Designing a minibinder against a WbuC family cupin fold metalloprotein

The target was a cupin fold metalloprotein of the WbuC family from a Gammaproteobacteria bacterium.

Target sequence: MRIPAPDRAAGRLSPRCSQASGPGCRLTGCGVKLLSRTLLDELVAKAAASPRARAHHNLHAGPEDPVQRFVVVARANSYFRPHCHAARSELAVIVRGRFDVLTFDAAGRVTARYGVGDGTGAIAYETPPATWHTLVPGPEGGAFLEIKEGPYDPATSSEFAAWAPAEGHAAVPGFLEWLRRAQPGDTPPG

Starting binder sequence: MISKEENKLESAIYDIAEYRGPYLTKEERKEIVKILEEIKKEVKSDALKYAIDVLKNELYLFPI

This is the structural model for those sequences.
Amino acid sequence: MRIPAPDRAAGRLSPRCSQASGPGCRLTGCGVKLLSRTLLDELVAKAAASPRARAHHNLHAGPEDPVQRFVVVARANSYFRPHCHAARSELAVIVRGRFDVLTFDAAGRVTARYGVGDGTGAIAYETPPATWHTLVPGPEGGAFLEIKEGPYDPATSSEFAAWAPAEGHAAVPGFLEWLRRAQPGDTPPG
Amino acid sequence: MISKEENKLESAIYDIAEYRGPYLTKEERKEIVKILEEIKKEVKSDALKYAIDVLKNELYLFPI
């Protein structure tokens, strides 16, 4: 039995940009996009105005993009609540400052701590799926570019760790201070 | 300690702020903010109120 020859389309090489939408294309960013130092400085200002002490800027065109790409600028007191994503890895490239990456078991015991960025010898990190983890910004804050598989799917969104306080909770300052010092084997306060 | 249901709702609010908010039109942002203001009046959880405030901040202070 012979495998059929592949069907040859009418010579089209790639989809045309005009096929994305009609007049008034809702997909911004049809040209080259830059992650510039000016953009990072604008994000620093946005982070200062944010209750989260950080700002997020998406480079990808929308939630349906098969490759999600965004930059985050964080101040030193920004709290990344420990979380887990079941199905997808996440790659982060540190573009400014230093972060510590902490991993945890399901009960919140620290399993590892990694320095990434300035003064660490590491440029980037990747978390595998099903890994409880967080980032702790260094004393001068920082910025990272995150890349992960898209499209965005709310069914596979992150789960926050039950043993970690919610953002805005009164326990957060003390918990963040614990994260800054925590080492493998340590358990969360409370 | 929050319930499992509240944890998922909190995560969804932050996901909207990060993944969908930047692509909303000015009019869509205004409508969503009105809905969020009404929802916040009925929500009892401080964590969910805070998440709602974060989303409103993203939609008001950083329009596209």

All structures and all judgments of binding here were computed, not measured.

1. The first change was Glu18Gly, in the binder's helix 1, where the glutamate formed a salt bridge with target Arg52 and lay against His56. The binder with Glu18Gly was predicted to roughly match the starting design, which remained the working design. Glycine kept only a backbone hydrogen bond to target Asn58, suggesting that the salt bridge added little net benefit.

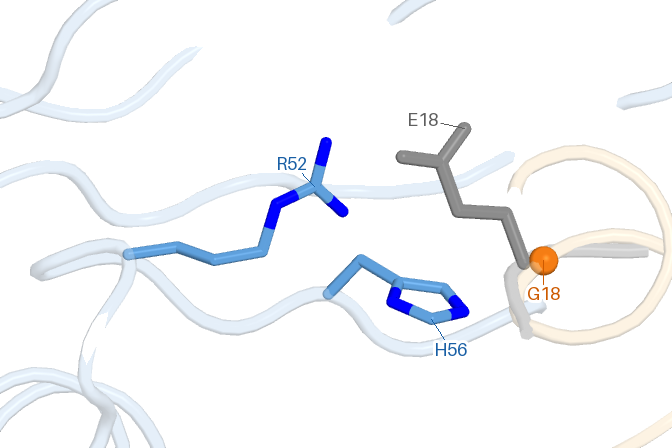
Glu18Gly is shown with the old side chain in gray, the new residue in orange, and target Arg52 and His56 in blue. Here and below, any dashes link polar atoms that lie close in one sampled model; the text follows the consensus of the predictions, so the two can differ.

2. Ala47Pro/Leu61Glu changed a helix 3 alanine that grazed target Ala166 and a loop leucine that grazed target Ala49. The binder bearing both outperformed the working design in the prediction and took its place. Pro47 rested against target Ala166 and His169, Glu61 found no lasting partner, and the binder shifted, losing its Glu10 salt bridge to target Arg81. The compact proline ring may suit this patch, though neither change was tested alone.

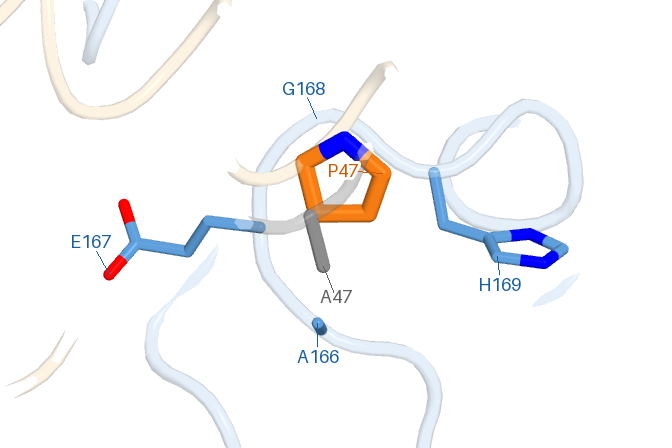
Ala47Pro is shown beside target Ala166, Glu167, Gly168 and His169.

3. Pro47Phe replaced the proline lying against target Ala166 and His169. Predicted affinity fell sharply relative to the working design, so proline stayed. Phenylalanine reached only Ala166, and the binder moved, separating its Val54 from target Pro51. The large ring probably did not fit this site.

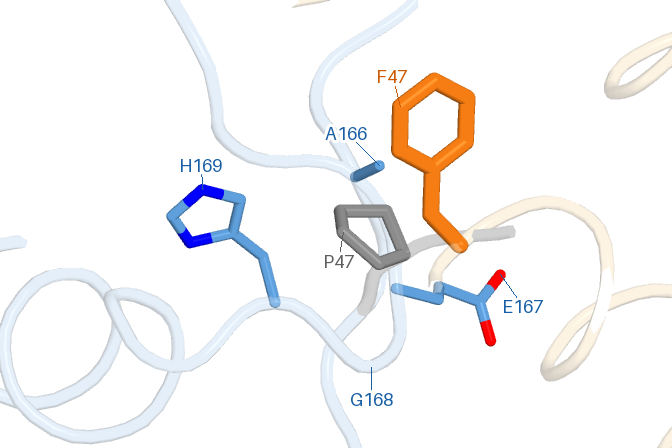
Pro47Phe is shown with the target loop from Ala166 to His169.

4. Ala17Pro/Tyr50Leu/Val54Ile/Ile64Val included two helix 3 residues that lay against target Pro51 and Arg52. Of these, Tyr50 also covered target Glu167 and Gly168 and hydrogen-bonded to the Pro51 backbone, while binder Ala17 and Ile64 made only glancing contacts. The variant was predicted to underperform the working design by far and was dropped. No reliable bound structure emerged. Proline may have distorted helix 1, or the ring at position 50 may have been missed.

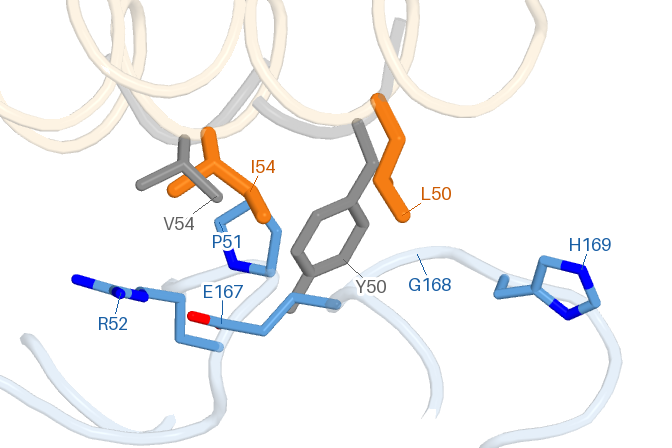
Tyr50Leu and Val54Ile are overlaid on the working design's pose, near target Pro51, Arg52 and Glu167.

5. Tyr19Leu/Pro47Lys/Tyr50Met/Glu58Met altered binder Pro47 and Tyr50 together with Tyr19, which hydrogen-bonded to target Lys148 and leaned on Tyr152, and Glu58, which brushed target His56. The binder bearing these changes performed far below the working design in the model and was set aside. Its placement was uncertain, and with several contacting side chains replaced, no single change could be blamed.

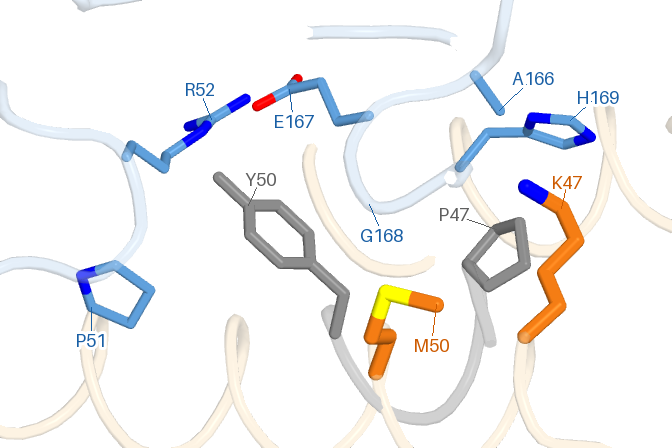
Tyr50Met and Pro47Lys are overlaid on the working design's pose, near target Pro51, Arg52, Ala166 and His169.

6. Tyr14His/Asp15Phe changed neighbors in helix 1. Tyr14 lay against target Arg52 and Glu167, and Asp15 hydrogen-bonded to target Tyr152. Computed affinity decreased greatly, and the working design stood. The variant could not be placed with confidence. Histidine may have offered too little surface, or phenylalanine too much bulk.

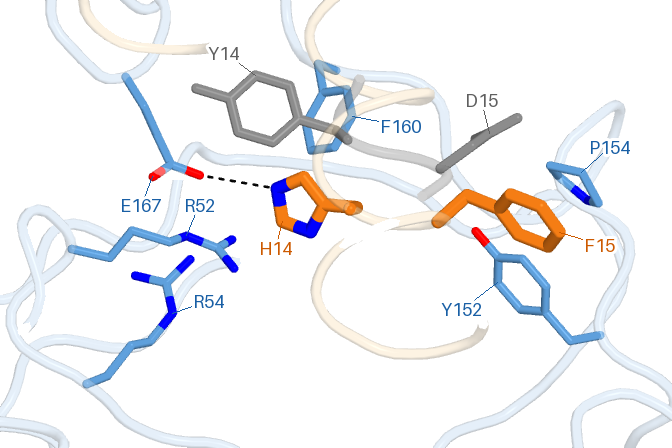
Tyr14His and Asp15Phe are shown among target Arg52, Tyr152, Phe160 and Glu167.

7. Asp15Ser/Tyr50Arg replaced the binder's hydrogen-bond partners for target Tyr152 and Pro51. The binder with this pair was expected to bind far more weakly than the working design and was discarded. Ser15 touched Tyr152 without the hydrogen bond, while Arg50 kept its bond but stopped packing against target Pro51 and Arg52, and the binder shifted. A flexible, positive side chain may be a poor substitute for a ring beside Arg52, although its effect was not isolated.

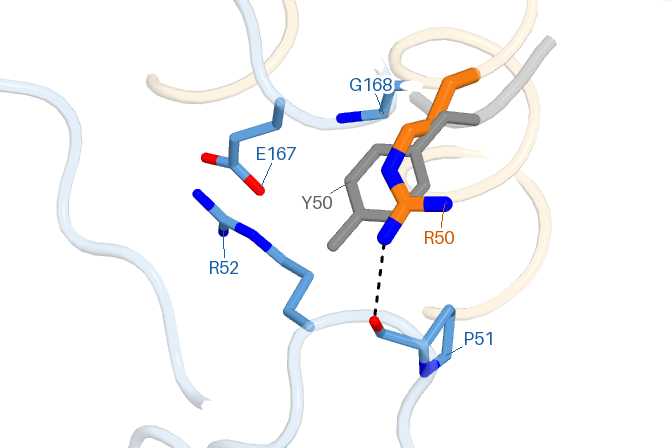
Tyr50Arg is shown with target Pro51, Arg52, Glu167 and Gly168.

8. Glu10Tyr/Tyr50Leu/Val54Leu/Glu61Arg changed the helix 3 pair covering target Pro51 and Arg52, along with binder Glu10, which skimmed target Ala166, and the unengaged Glu61. In the prediction this variant greatly underperformed the working design and was not kept. No dependable complex was available to explain why, but once again position 50 had lost its aromatic ring.

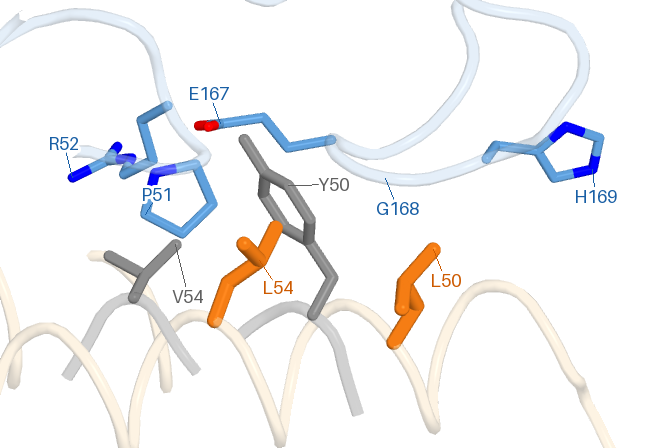
Tyr50Leu and Val54Leu are shown near target Pro51, Arg52 and Glu167 to His169.

9. In Tyr23Phe/Glu58Arg, the helix 1 tyrosine had hydrogen-bonded to target Asn58 and the His60 backbone, while the glutamate only brushed target His56. Predicted affinity dropped steeply, leaving the working design in place. Phe23 still packed along the target loop but without those bonds, and Arg58 bonded to the His56 backbone as the binder shifted. Either the missing hydroxyl or the new arginine could have displaced it.

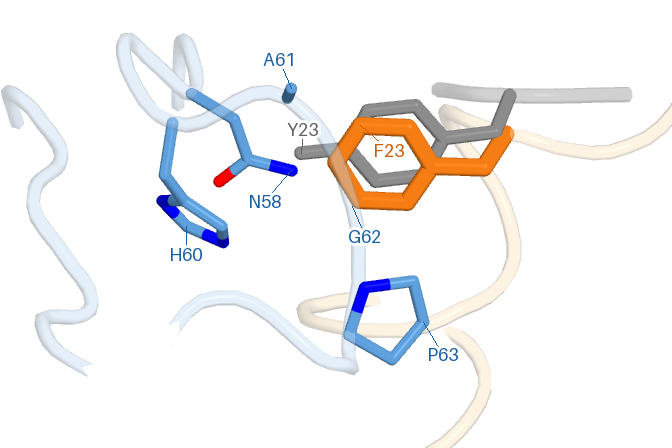
Tyr23Phe is shown against target Asn58 and His60 to Pro63.

10. Asp53Leu replaced a helix 3 residue at the edge of target Pro51. The binder with Asp53Leu was predicted to be about level with the working design, so aspartate stayed. Leucine did settle against Pro51, but this extra nonpolar contact apparently counted for little.

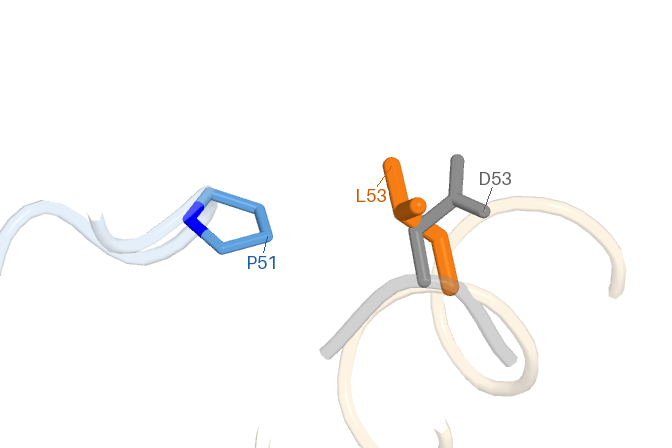
Asp53Leu is shown next to target Pro51.

11. Tyr14Phe/Glu18Gln/Pro22Arg/Pro47Ala changed two partners of target Arg52 (Tyr14 and Glu18), a proline grazing target His56 and Asn58, and the proline against target Ala166 and His169. The binder bearing them fell far short of the working design in the model and was dropped. Its position was unresolved. Reversing the earlier change at 47 may have contributed, but so may the others.

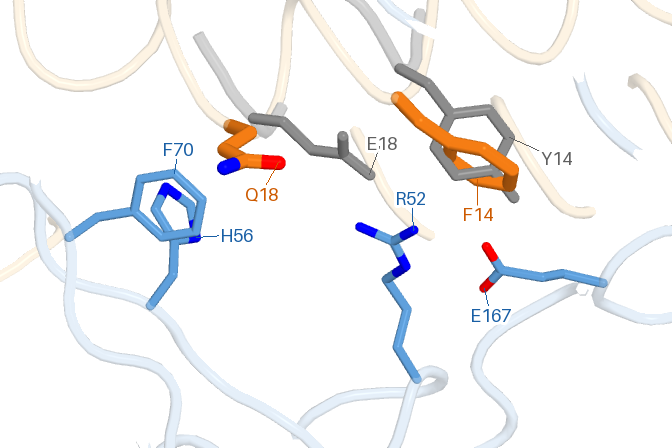
Glu18Gln and Tyr14Phe are shown with target Arg52, His56, Phe70 and Glu167.

12. Tyr19Gly/Asp53Arg/Glu58Leu/Ile64Asp removed the tyrosine that met target Lys148 and Tyr152 and altered three residues with only marginal contacts. Modelled affinity was much lower than for the working design, which was retained. With no trustworthy bound structure the cause stayed open, though glycine both removes packing surface and tends to loosen a helix.

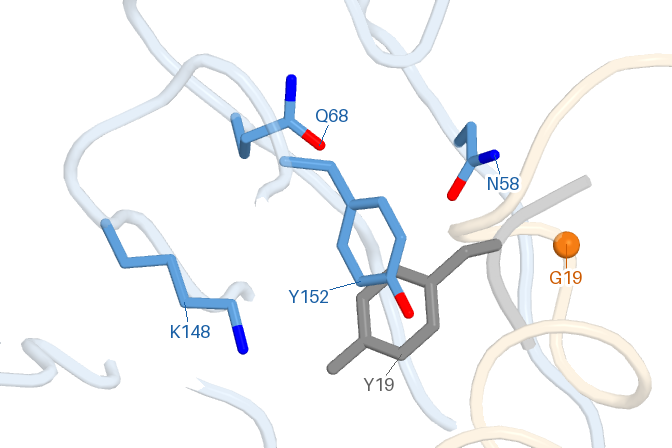
Tyr19Gly is shown with target Asn58, Gln68, Lys148 and Tyr152.

13. Tyr50Phe removed just the hydroxyl from the tyrosine that hydrogen-bonded to the backbone of target Pro51. The binder with Tyr50Phe was predicted to outbind the working design and replaced it. Phe50 gave up the bond but still lay against target Pro51, Arg52, Glu167 and Gly168. The ring therefore seemed to be what mattered, and the hydroxyl may have cost more to strip of water than its bond repaid.

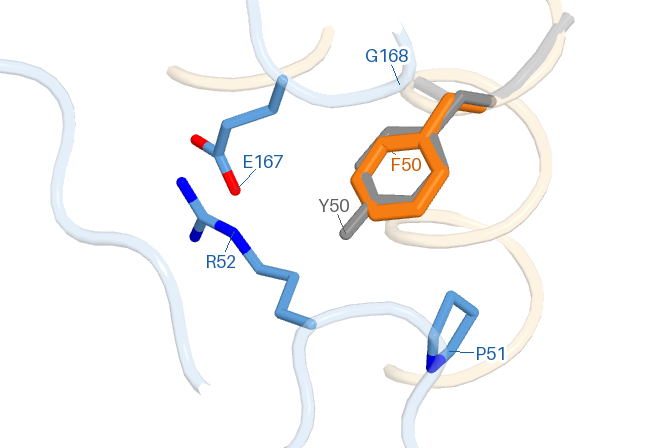
Tyr50Phe is shown among target Pro51, Arg52, Glu167 and Gly168.

14. Ala17Met/Pro22Gly/Phe62Leu/Pro63Leu changed two helix 1 residues that skimmed target His56, a loop phenylalanine that skimmed target Lys46, and a proline with no lasting contact. The variant performed far worse than the working design in the prediction and was set aside. None of the new residues gained a contact, and the binder shifted, breaking its Tyr23 bond to the target His60 backbone. Local contacts explained little, but the prolines may have helped hold the binder's shape.

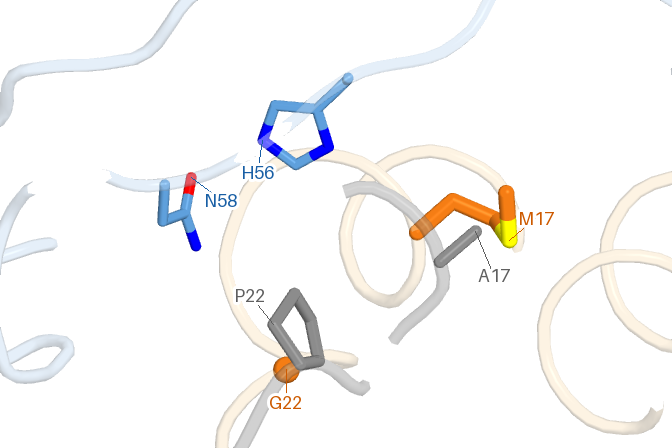
Ala17Met and Pro22Gly are shown near target His56 and Asn58.

15. Ser11Asn changed a helix 1 serine that had no stable target contact in the working design. Computed affinity was about the same, and serine was kept. Asparagine found no partner either, which probably explains the result.

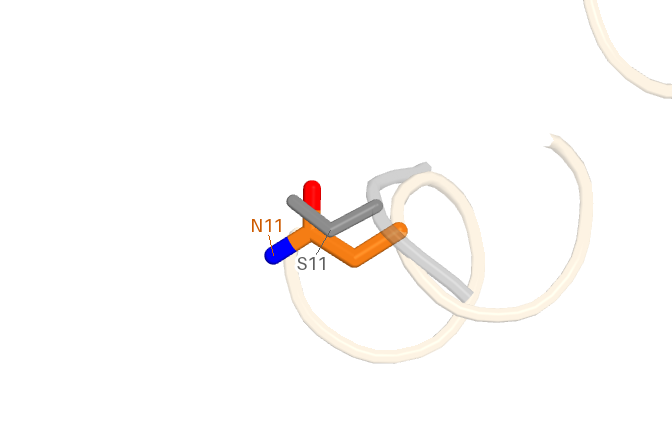
Ser11Asn is shown with no target residue near enough to draw.

16. Asp15Gly/Tyr19Asn/Arg20Leu/Asn57Phe changed three helix 1 residues around target Tyr152 and a helix 3 asparagine resting on target Pro51. The binder with these changes was predicted to outbind the working design and succeeded it. Phe57 spread across target Lys46, Ala49, Ser50 and Pro51, Leu20 reached target Pro63 as well as Tyr152, and Asn19 stayed against Tyr152. The hydrogen bonds from positions 15 and 19 disappeared. Broader nonpolar packing plausibly outweighed their loss, but no change could be credited alone.

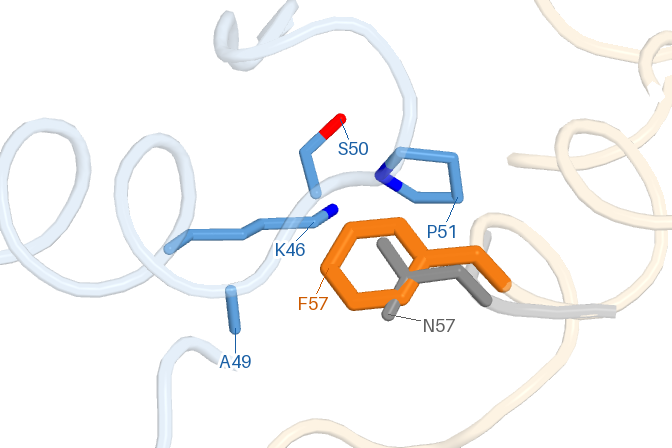
Asn57Phe is shown with target Lys46, Ala49, Ser50 and Pro51.

Variant 16 was the best design overall, with predicted binding far better than at the start. It carried Asp15Gly/Tyr19Asn/Arg20Leu/Ala47Pro/Tyr50Phe/Asn57Phe/Leu61Glu.

Final binder sequence: MISKEENKLESAIYGIAENLGPYLTKEERKEIVKILEEIKKEVKSDPLKFAIDVLKFELYEFPI

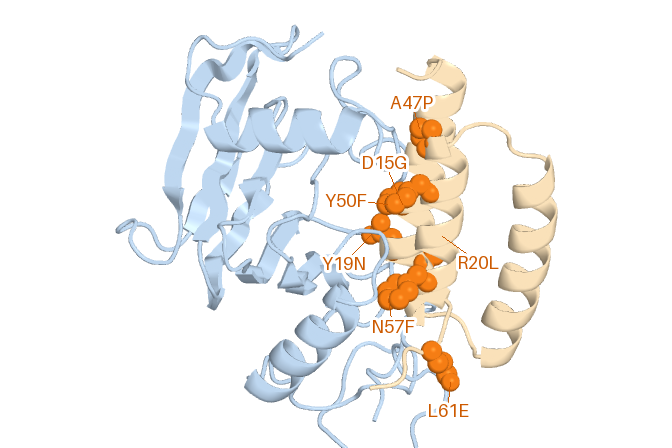
The final complex is shown with the target in pale blue, the binder in pale orange, and side chains that differ from the start as orange spheres.

Against this target, the predictions favored a nonpolar face on binder helix 3. The firmest evidence, from single changes, supported phenylalanine at 50, among target Pro51, Arg52, Glu167 and Gly168, and compact proline over a bulky ring at 47. Binder Val54 and Phe57 extended that face, while Glu58, Phe62 and Ile64 met the target helix that includes Glu42 and Lys46, though none of these was tested alone.

On helix 1, the favored design placed Tyr14 against target Arg52, Phe160 and Glu167, Leu20 against target Pro63 and Tyr152, and a hydrogen-bonding Tyr23 at target Asn58 and His60. Binder Asn7 and Glu10 supplied polar partners for target Arg81. The salt bridge from position 18 appeared dispensable, as did the hydrogen bonds from 15 and 19 when packing grew elsewhere.

The predictions argued against phenylalanine at binder position 47. More tentatively, because the changes came in groups, they also disfavored nonaromatic residues at 50, replacing Tyr14, Pro22 or Tyr23, and putting proline at 17.